A tryptophan is the lone aromatic residue in this helical site on 14-3-3-like protein GF14 iota isoform X1 from Camelina sativa. The binder is a 114-residue nanobody, and numbering runs sequentially along each chain. Nothing here is measured: every structure and every outcome is a computed prediction.

Target: MSSSGSDKERETFVYMTKLSEQAERYDEMVETMKKVARVNSELTVEERNRLSVGYKNVIRARRASWKIMSSIKQNEECKGNESNVKHIKGYRQKVEDELANICQDILKPH

Starting design: QVQLQESGGGLVQAGGSLRLSCAASGSIDRIALMGWYRQAPGKQREFVAISRRSGTDYAGSVKGRFTISRDNAKNTVYLQMNSLEPEDTAVYYCNVLAEIQFYWGQGTQVTVSA

In silico complex, binder last:
Amino acid sequence: MSSSGSDKERETFVYMTKLSEQAERYDEMVETMKKVARVNSELTVEERNRLSVGYKNVIRARRASWKIMSSIKQNEECKGNESNVKHIKGYRQKVEDELANICQDILKPH
Amino acid sequence: QVQLQESGGGLVQAGGSLRLSCAASGSIDRIALMGWYRQAPGKQREFVAISRRSGTDYAGSVKGRFTISRDNAKNTVYLQMNSLEPEDTAVYYCNVLAEIQFYWGQGTQVTVSA
């Protein structure tokens, strides 16, 4: 006896991942697609491909942020602003930790 | 460019222990993620253990027997493998996320004889 409530919930999550993809809200896209996986244990080939696209985009965004902060850090070093350099290092580490979380999701699928 | 050097593999009898090491060298000061994967003959590479600042996680088949640890000062990750079983026989690979890039080691053979 399949649960029609669970099937409806899954269909809603799949639709929402398509919406968030079209809206280029990739963090939400990935999180919603993980909800699809938690409702049922298997993703279709299309769903796995969509999740892969989402992950590629969230990784790209974090890498871009890291590079921007590294450029700003270099400028602050040239000015001798040691306090700002320390702040930028902390912020880069936060982005690096976000990347690690994303990569753990990929390396240990749900 | 980061290079990874695994060591500590070898032949051991069932019930024994091994400790694997994976040392990262190069100009990278921080590693946000360290992990171990393994590939047995004829099988796909599978997850073993992963370590992040927020914690660690293990594959169900090794939980309670294997312990991942890290020495951030040496940029080295370890895998302590206890109560080894023949099913643990595989090539073990380390991987790291150093700043924004992934790196994989070349692997070290672990062979567990009955």

The tryptophan, target W66, meets E99 and I100 of the binder's CDR3. Binder L33, L97 and F102 cover a nonpolar strip formed by target L99, A100, C103 and L107. Binder R30 and R53 pair with the acidic target residues E96 and D97, respectively, while binder R52 hydrogen-bonds to target N101 and Q104. Substitutions are always in the binder, and each variant is compared with the parent, the best design so far.

Introduce R30Y and what you get is an improvement in predicted binding. In CDR1, the arginine forms a salt bridge with target E96 but sits near the equally positive target R92. The tyrosine lies against target Q93, E96 and D97 and hydrogen-bonds to D97, while binder D29 gains a salt bridge with target R92. Relief of repulsion and broader packing probably outweigh the lost ion pair. This variant becomes the parent.

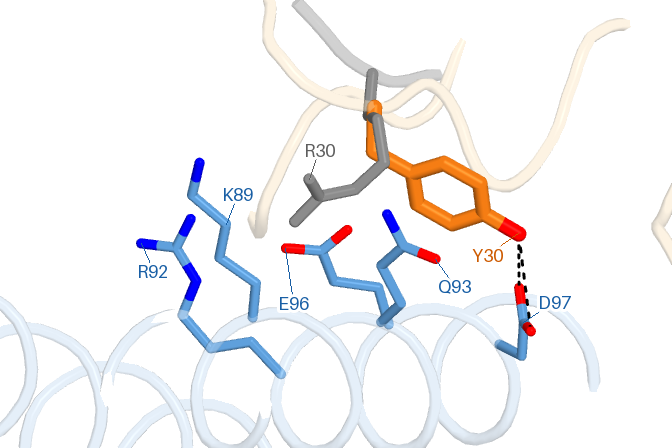
R30Y, with the old side chain in gray, the new one in orange and target K89, R92, Q93, E96 and D97 in blue. Throughout, dashed lines are the polar contacts of just the one model drawn; the text follows the consensus of the predictions, so the two can differ.

A32K+L33Y+N95E+L97M makes predicted binding much weaker. The variant has no reliable placement on the target. In the parent, binder A32 rests on target E96, and binder L33 and L97 meet target A100. Larger side chains may crowd this area, though no single substitution can be blamed.

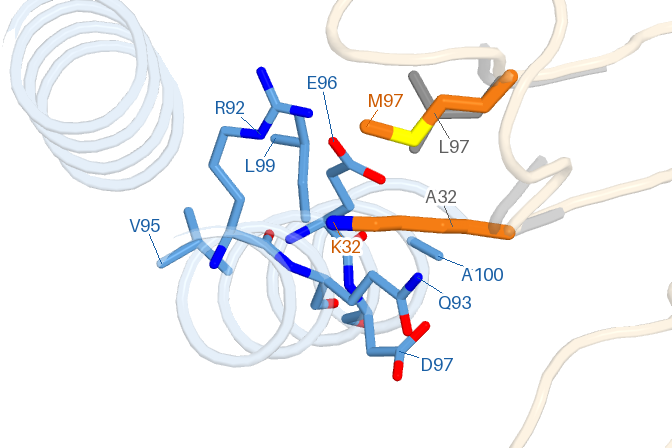
A32K and L97M laid onto the parent's pose, near target E96, L99 and A100.

Should D29A+A32Y+D57Y+E99T be made, recognition of the target is expected to deteriorate sharply. No dependable complex emerges. Binder D29 and D57 give up the charges that pair with target R92 and K108, and binder E99 is shortened beside target W66. These changes, or the bulk at binder position 32, could each contribute.

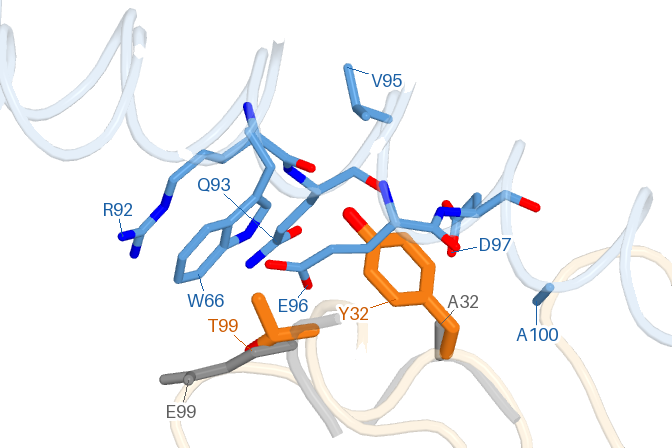
A32Y and E99T laid onto the parent's pose, near target W66, R92 and E96.

Logged I50L. Predicted affinity: greatly worsened. Both isomers at this CDR2 position touch target Q104, while binder R53 loses its packing and salt bridge with target D97. Moving the side-chain branch may disturb the loop, but the contacts do not explain so large a drop.

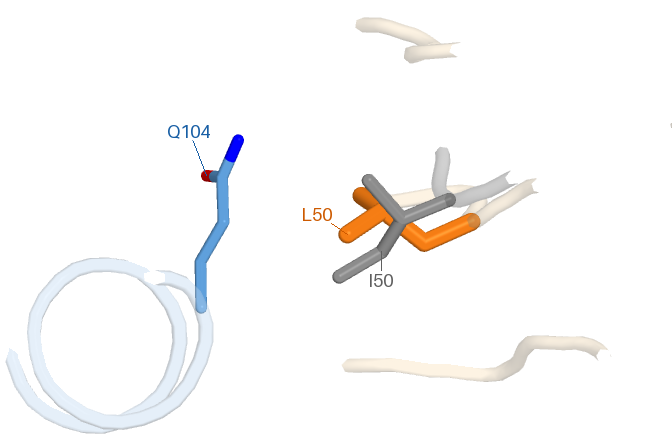
I50L beside target Q104.

Introduce S54V and the model shows essentially no shift in binding. The CDR2 serine only grazes target N101, and valine finds no lasting contact. Binder R53 again lets go of target D97, so that loss alone is unlikely to account for the I50L result. The parent keeps S54.

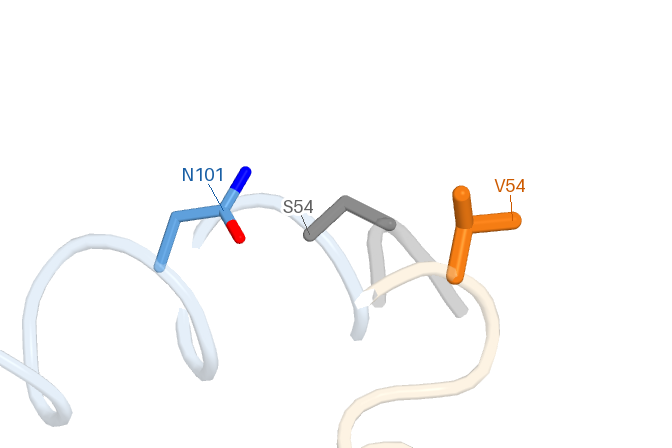
S54V beside target N101.

Y30S+L33F+E99Y+F102H makes computed binding far weaker. The binding geometry becomes uncertain. Serine removes the ring lying along target Q93, E96 and D97, and histidine puts a more polar group where binder F102 covers target C103 and L107. Either is a plausible cost, inseparable here from the added aromatics.

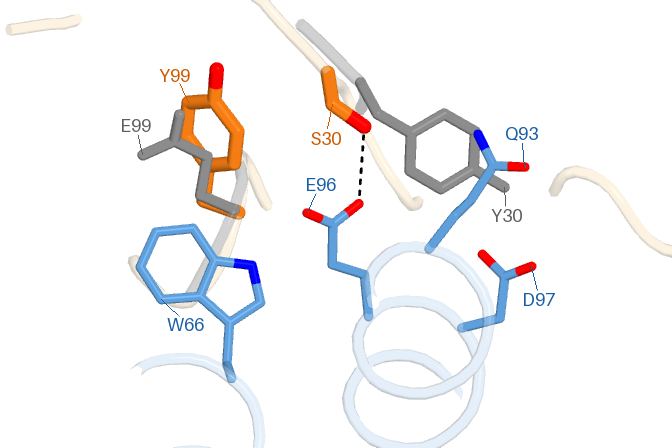
Y30S and E99Y with target W66, Q93, E96 and D97.

Should A32P be made, predicted recognition deteriorates severely. The alanine sits against target E96, whereas the proline variant cannot be placed with confidence. Proline restricts the backbone and removes its amide hydrogen, which CDR1 may accommodate poorly in this parent.

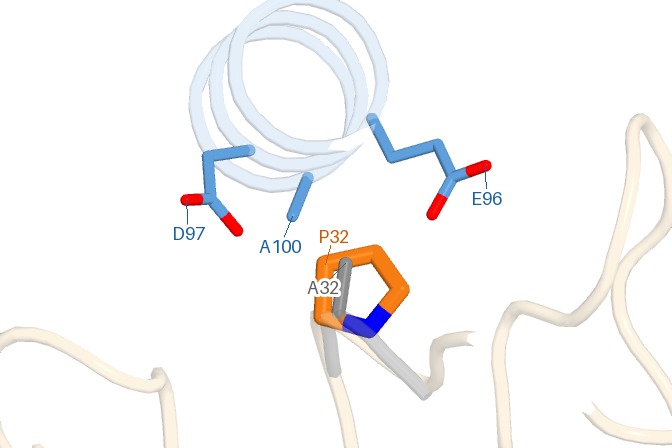
A32P laid onto the parent's pose, near target E96, D97 and A100.

Logged S54Q. Predicted affinity: roughly maintained. Like valine, glutamine makes no persistent target contact, and binder R53 parts from target D97. Binder position 54 appears peripheral, and the substitution is not kept.

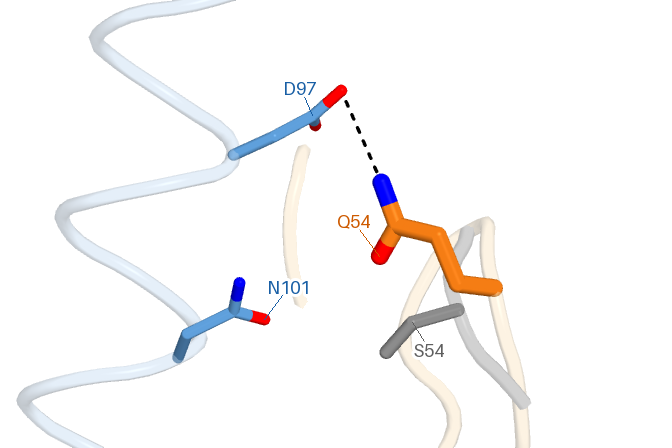
S54Q with target D97 and N101.

Introduce A32S and what you get is little change in modelled binding. Serine stays against target E96 and adds a hydrogen bond to its backbone. Elsewhere, binder F47 picks up target P109, and binder R53 stops packing against target D97. A small side chain seems to fit, with the new bond perhaps only repaying the cost of stripping water from the hydroxyl. The parent still carries R30Y alone.

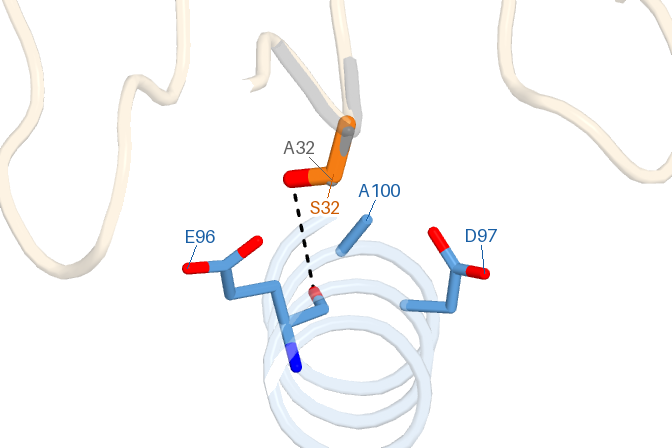
A32S with target E96, D97 and A100.

L97D makes predicted binding much weaker. The CDR3 leucine covers target L99 and A100, and with aspartate no trustworthy bound arrangement remains. A carboxylate is costly to bury against nonpolar side chains, which is the likely reason.

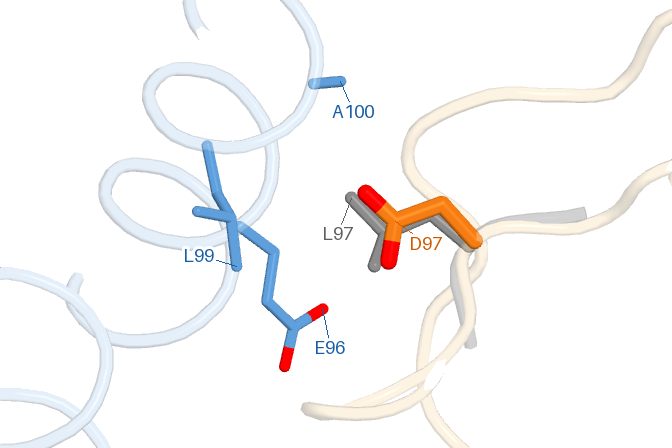
L97D laid onto the parent's pose, near target E96, L99 and A100.

Should L33S+T56L+L97F+I100L be made, recognition is predicted to improve. Binder F97 retains the leucine's contacts with target L99 and A100 and extends to C103, while the smaller binder S33 merely brushes target A100. Binder L100 keeps the backbone hydrogen bond to target R63 and the packing against target W66 and L99, but drops the packing against target R63 and K67. Binder L56 has no regular target partner. Shrinking position 33 may make room for the ring at 97, although no variant isolates either effect. All four substitutions pass into the new parent.

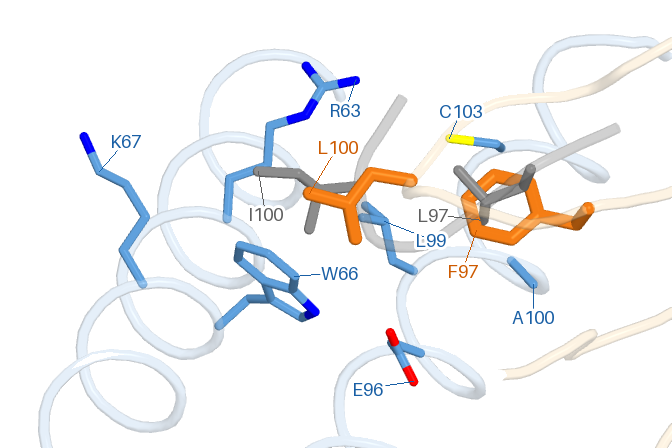
I100L and L97F with target R63, W66, L99, A100 and C103.

Logged A32P+L100R+Q101E+F102E. Predicted affinity: worsened. Binder R100 still lies on target W66, but loses the hydrogen bond to target R63 and the contact with target L99, and brings its charge near target K67. Binder E102 hardly reaches target L107, where phenylalanine spans target C103, Q104 and L107. Charge in place of nonpolar packing is the probable cost. Binder P32 here settles against target E96 and A100, so its effect seems to depend on context.

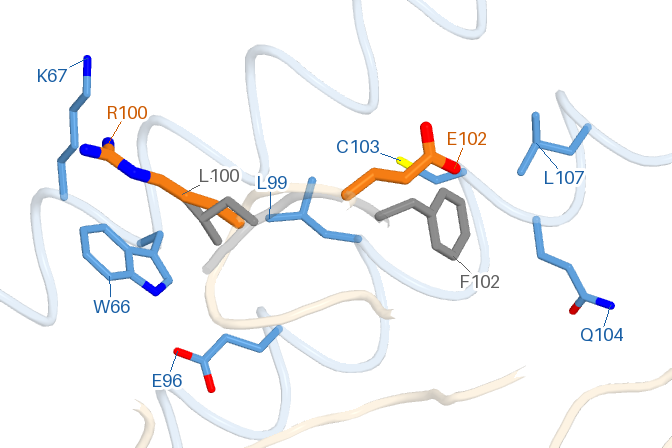
L100R and F102E with target W66, K67, L99, C103 and L107.

Introduce S33K+R52N+F97M+L100P and what you get is a steep decline in predicted binding. The model finds no convincing complex. Asparagine may be too short to keep the hydrogen bonds from binder R52 to target N101 and Q104, and proline may distort the CDR3 backbone beside target R63. The separate effects are unresolved.

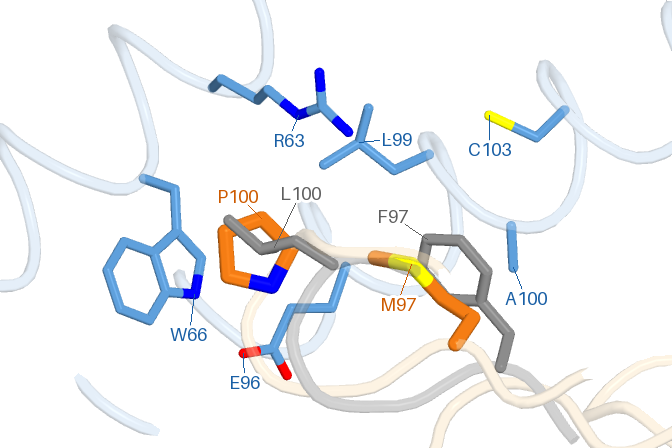
F97M and L100P with target R63, W66, L99, A100 and C103.

D29L+R52S+F97W+L100S makes modelled binding far weaker. With the placement uncertain, only the parent's contacts offer clues. The variant removes the side chains that pair with target R92, bond to target N101 and Q104, and cover target W66. These changes obscure whether tryptophan could fit at binder position 97.

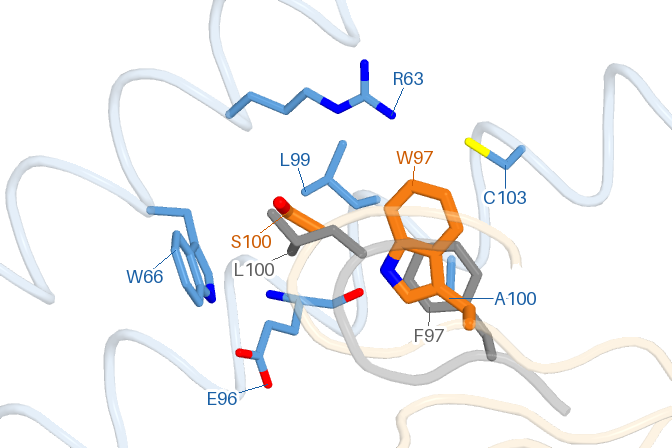
F97W and L100S with target R63, W66, L99, A100 and C103.

Should D29E+S33W+I50L+F97Y be made, computed recognition deteriorates greatly. No bound orientation is credible. I50L is already costly alone in the previous parent, and binder W33 and Y97 may also compete for space over target A100.

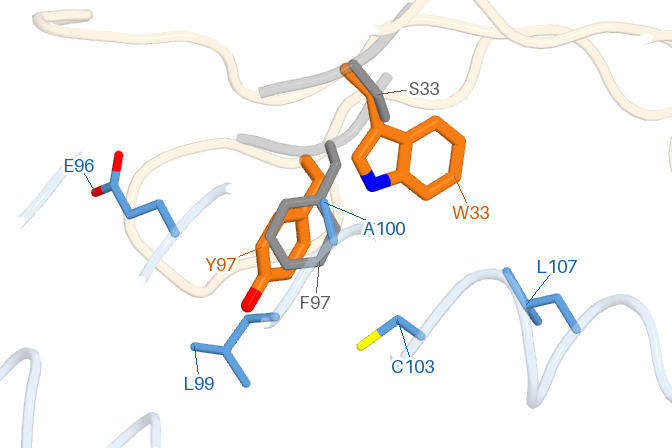
F97Y and S33W with target L99, A100, C103 and L107.

Logged A32E. Predicted affinity: much worsened. The parent's alanine lightly touches target E96, D97 and A100, and the glutamate variant has no well-defined position on the target. A longer, negative side chain probably meets both crowding and repulsion beside these acids.

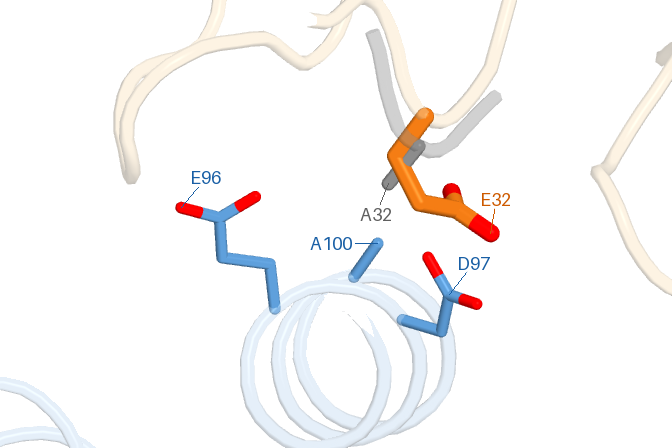
A32E with target E96, D97 and A100.

Introduce Y30A+R52Y+R53H+L100P and the prediction is a large decline in binding. Binder A30 leaves target Q93, E96 and D97 for W66, suggesting a shifted pose. Binder Y52 bonds to target N101 but not Q104, and binder H53 trades the salt bridge for hydrogen bonds to target E96 and D97. Binder P100 only skims target R63, with the packing on target W66 and L99 gone. The new polar contacts apparently cannot compensate.

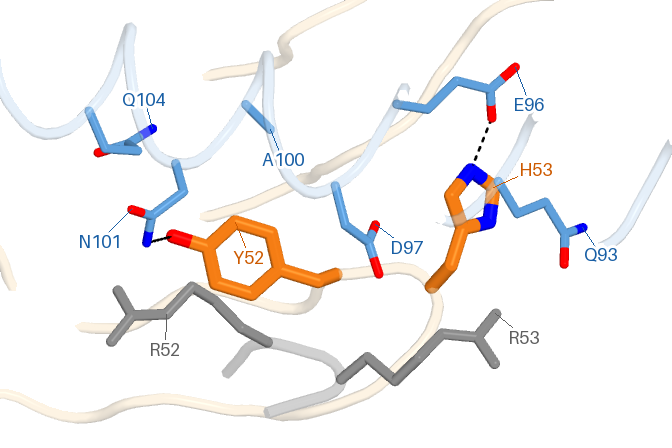
R52Y and R53H with target Q93, E96, D97, N101 and Q104.

The best design overall is R30Y+L33S+T56L+L97F+I100L. Its predicted binding is far better than that of the starting design, and its interface is modelled with moderate confidence.

Final design: QVQLQESGGGLVQAGGSLRLSCAASGSIDYIASMGWYRQAPGKQREFVAISRRSGLDYAGSVKGRFTISRDNAKNTVYLQMNSLEPEDTAVYYCNVFAELQFYWGQGTQVTVSA

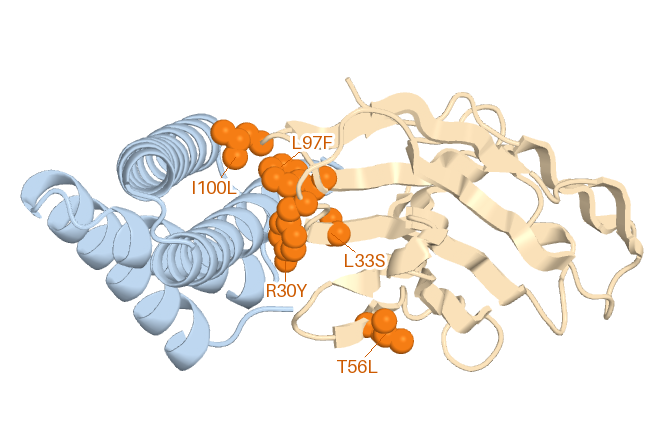
The final complex, with the target in pale blue, the binder in pale orange and side chains that differ from the start as orange spheres.

The predictions favor hydrophobic CDR3 side chains along the target's nonpolar strip. Binder F97 covers target L99, A100 and C103, and binder F102 covers target C103, Q104 and L107. Binder L100 rests on target W66 and L99, with its backbone bonded to target R63. The binder's framework residues Y37 and W104, never varied, also meet target L107.

Along the polar stretch, the predictions favor tyrosine at binder position 30 against target Q93, E96 and D97, the only gain traced to a single substitution. Around it, the best design keeps an acid at binder 29 for target R92, an arginine at binder 52 for target N101 and Q104, and another at binder 53 for target Q93 and D97, though that salt bridge appears dispensable. Binder position 32 does best with alanine or serine, position 50 prefers isoleucine to leucine, and position 54 tolerates both replacements tried.

The clearest things to avoid are an acid at binder 32 or 97 and, at least in one background, proline at 32. Bulk at binder 33, charge at 100 or 102, proline at 100 and replacement of R52 also accompany poorer predictions, but that evidence comes only from combined substitutions.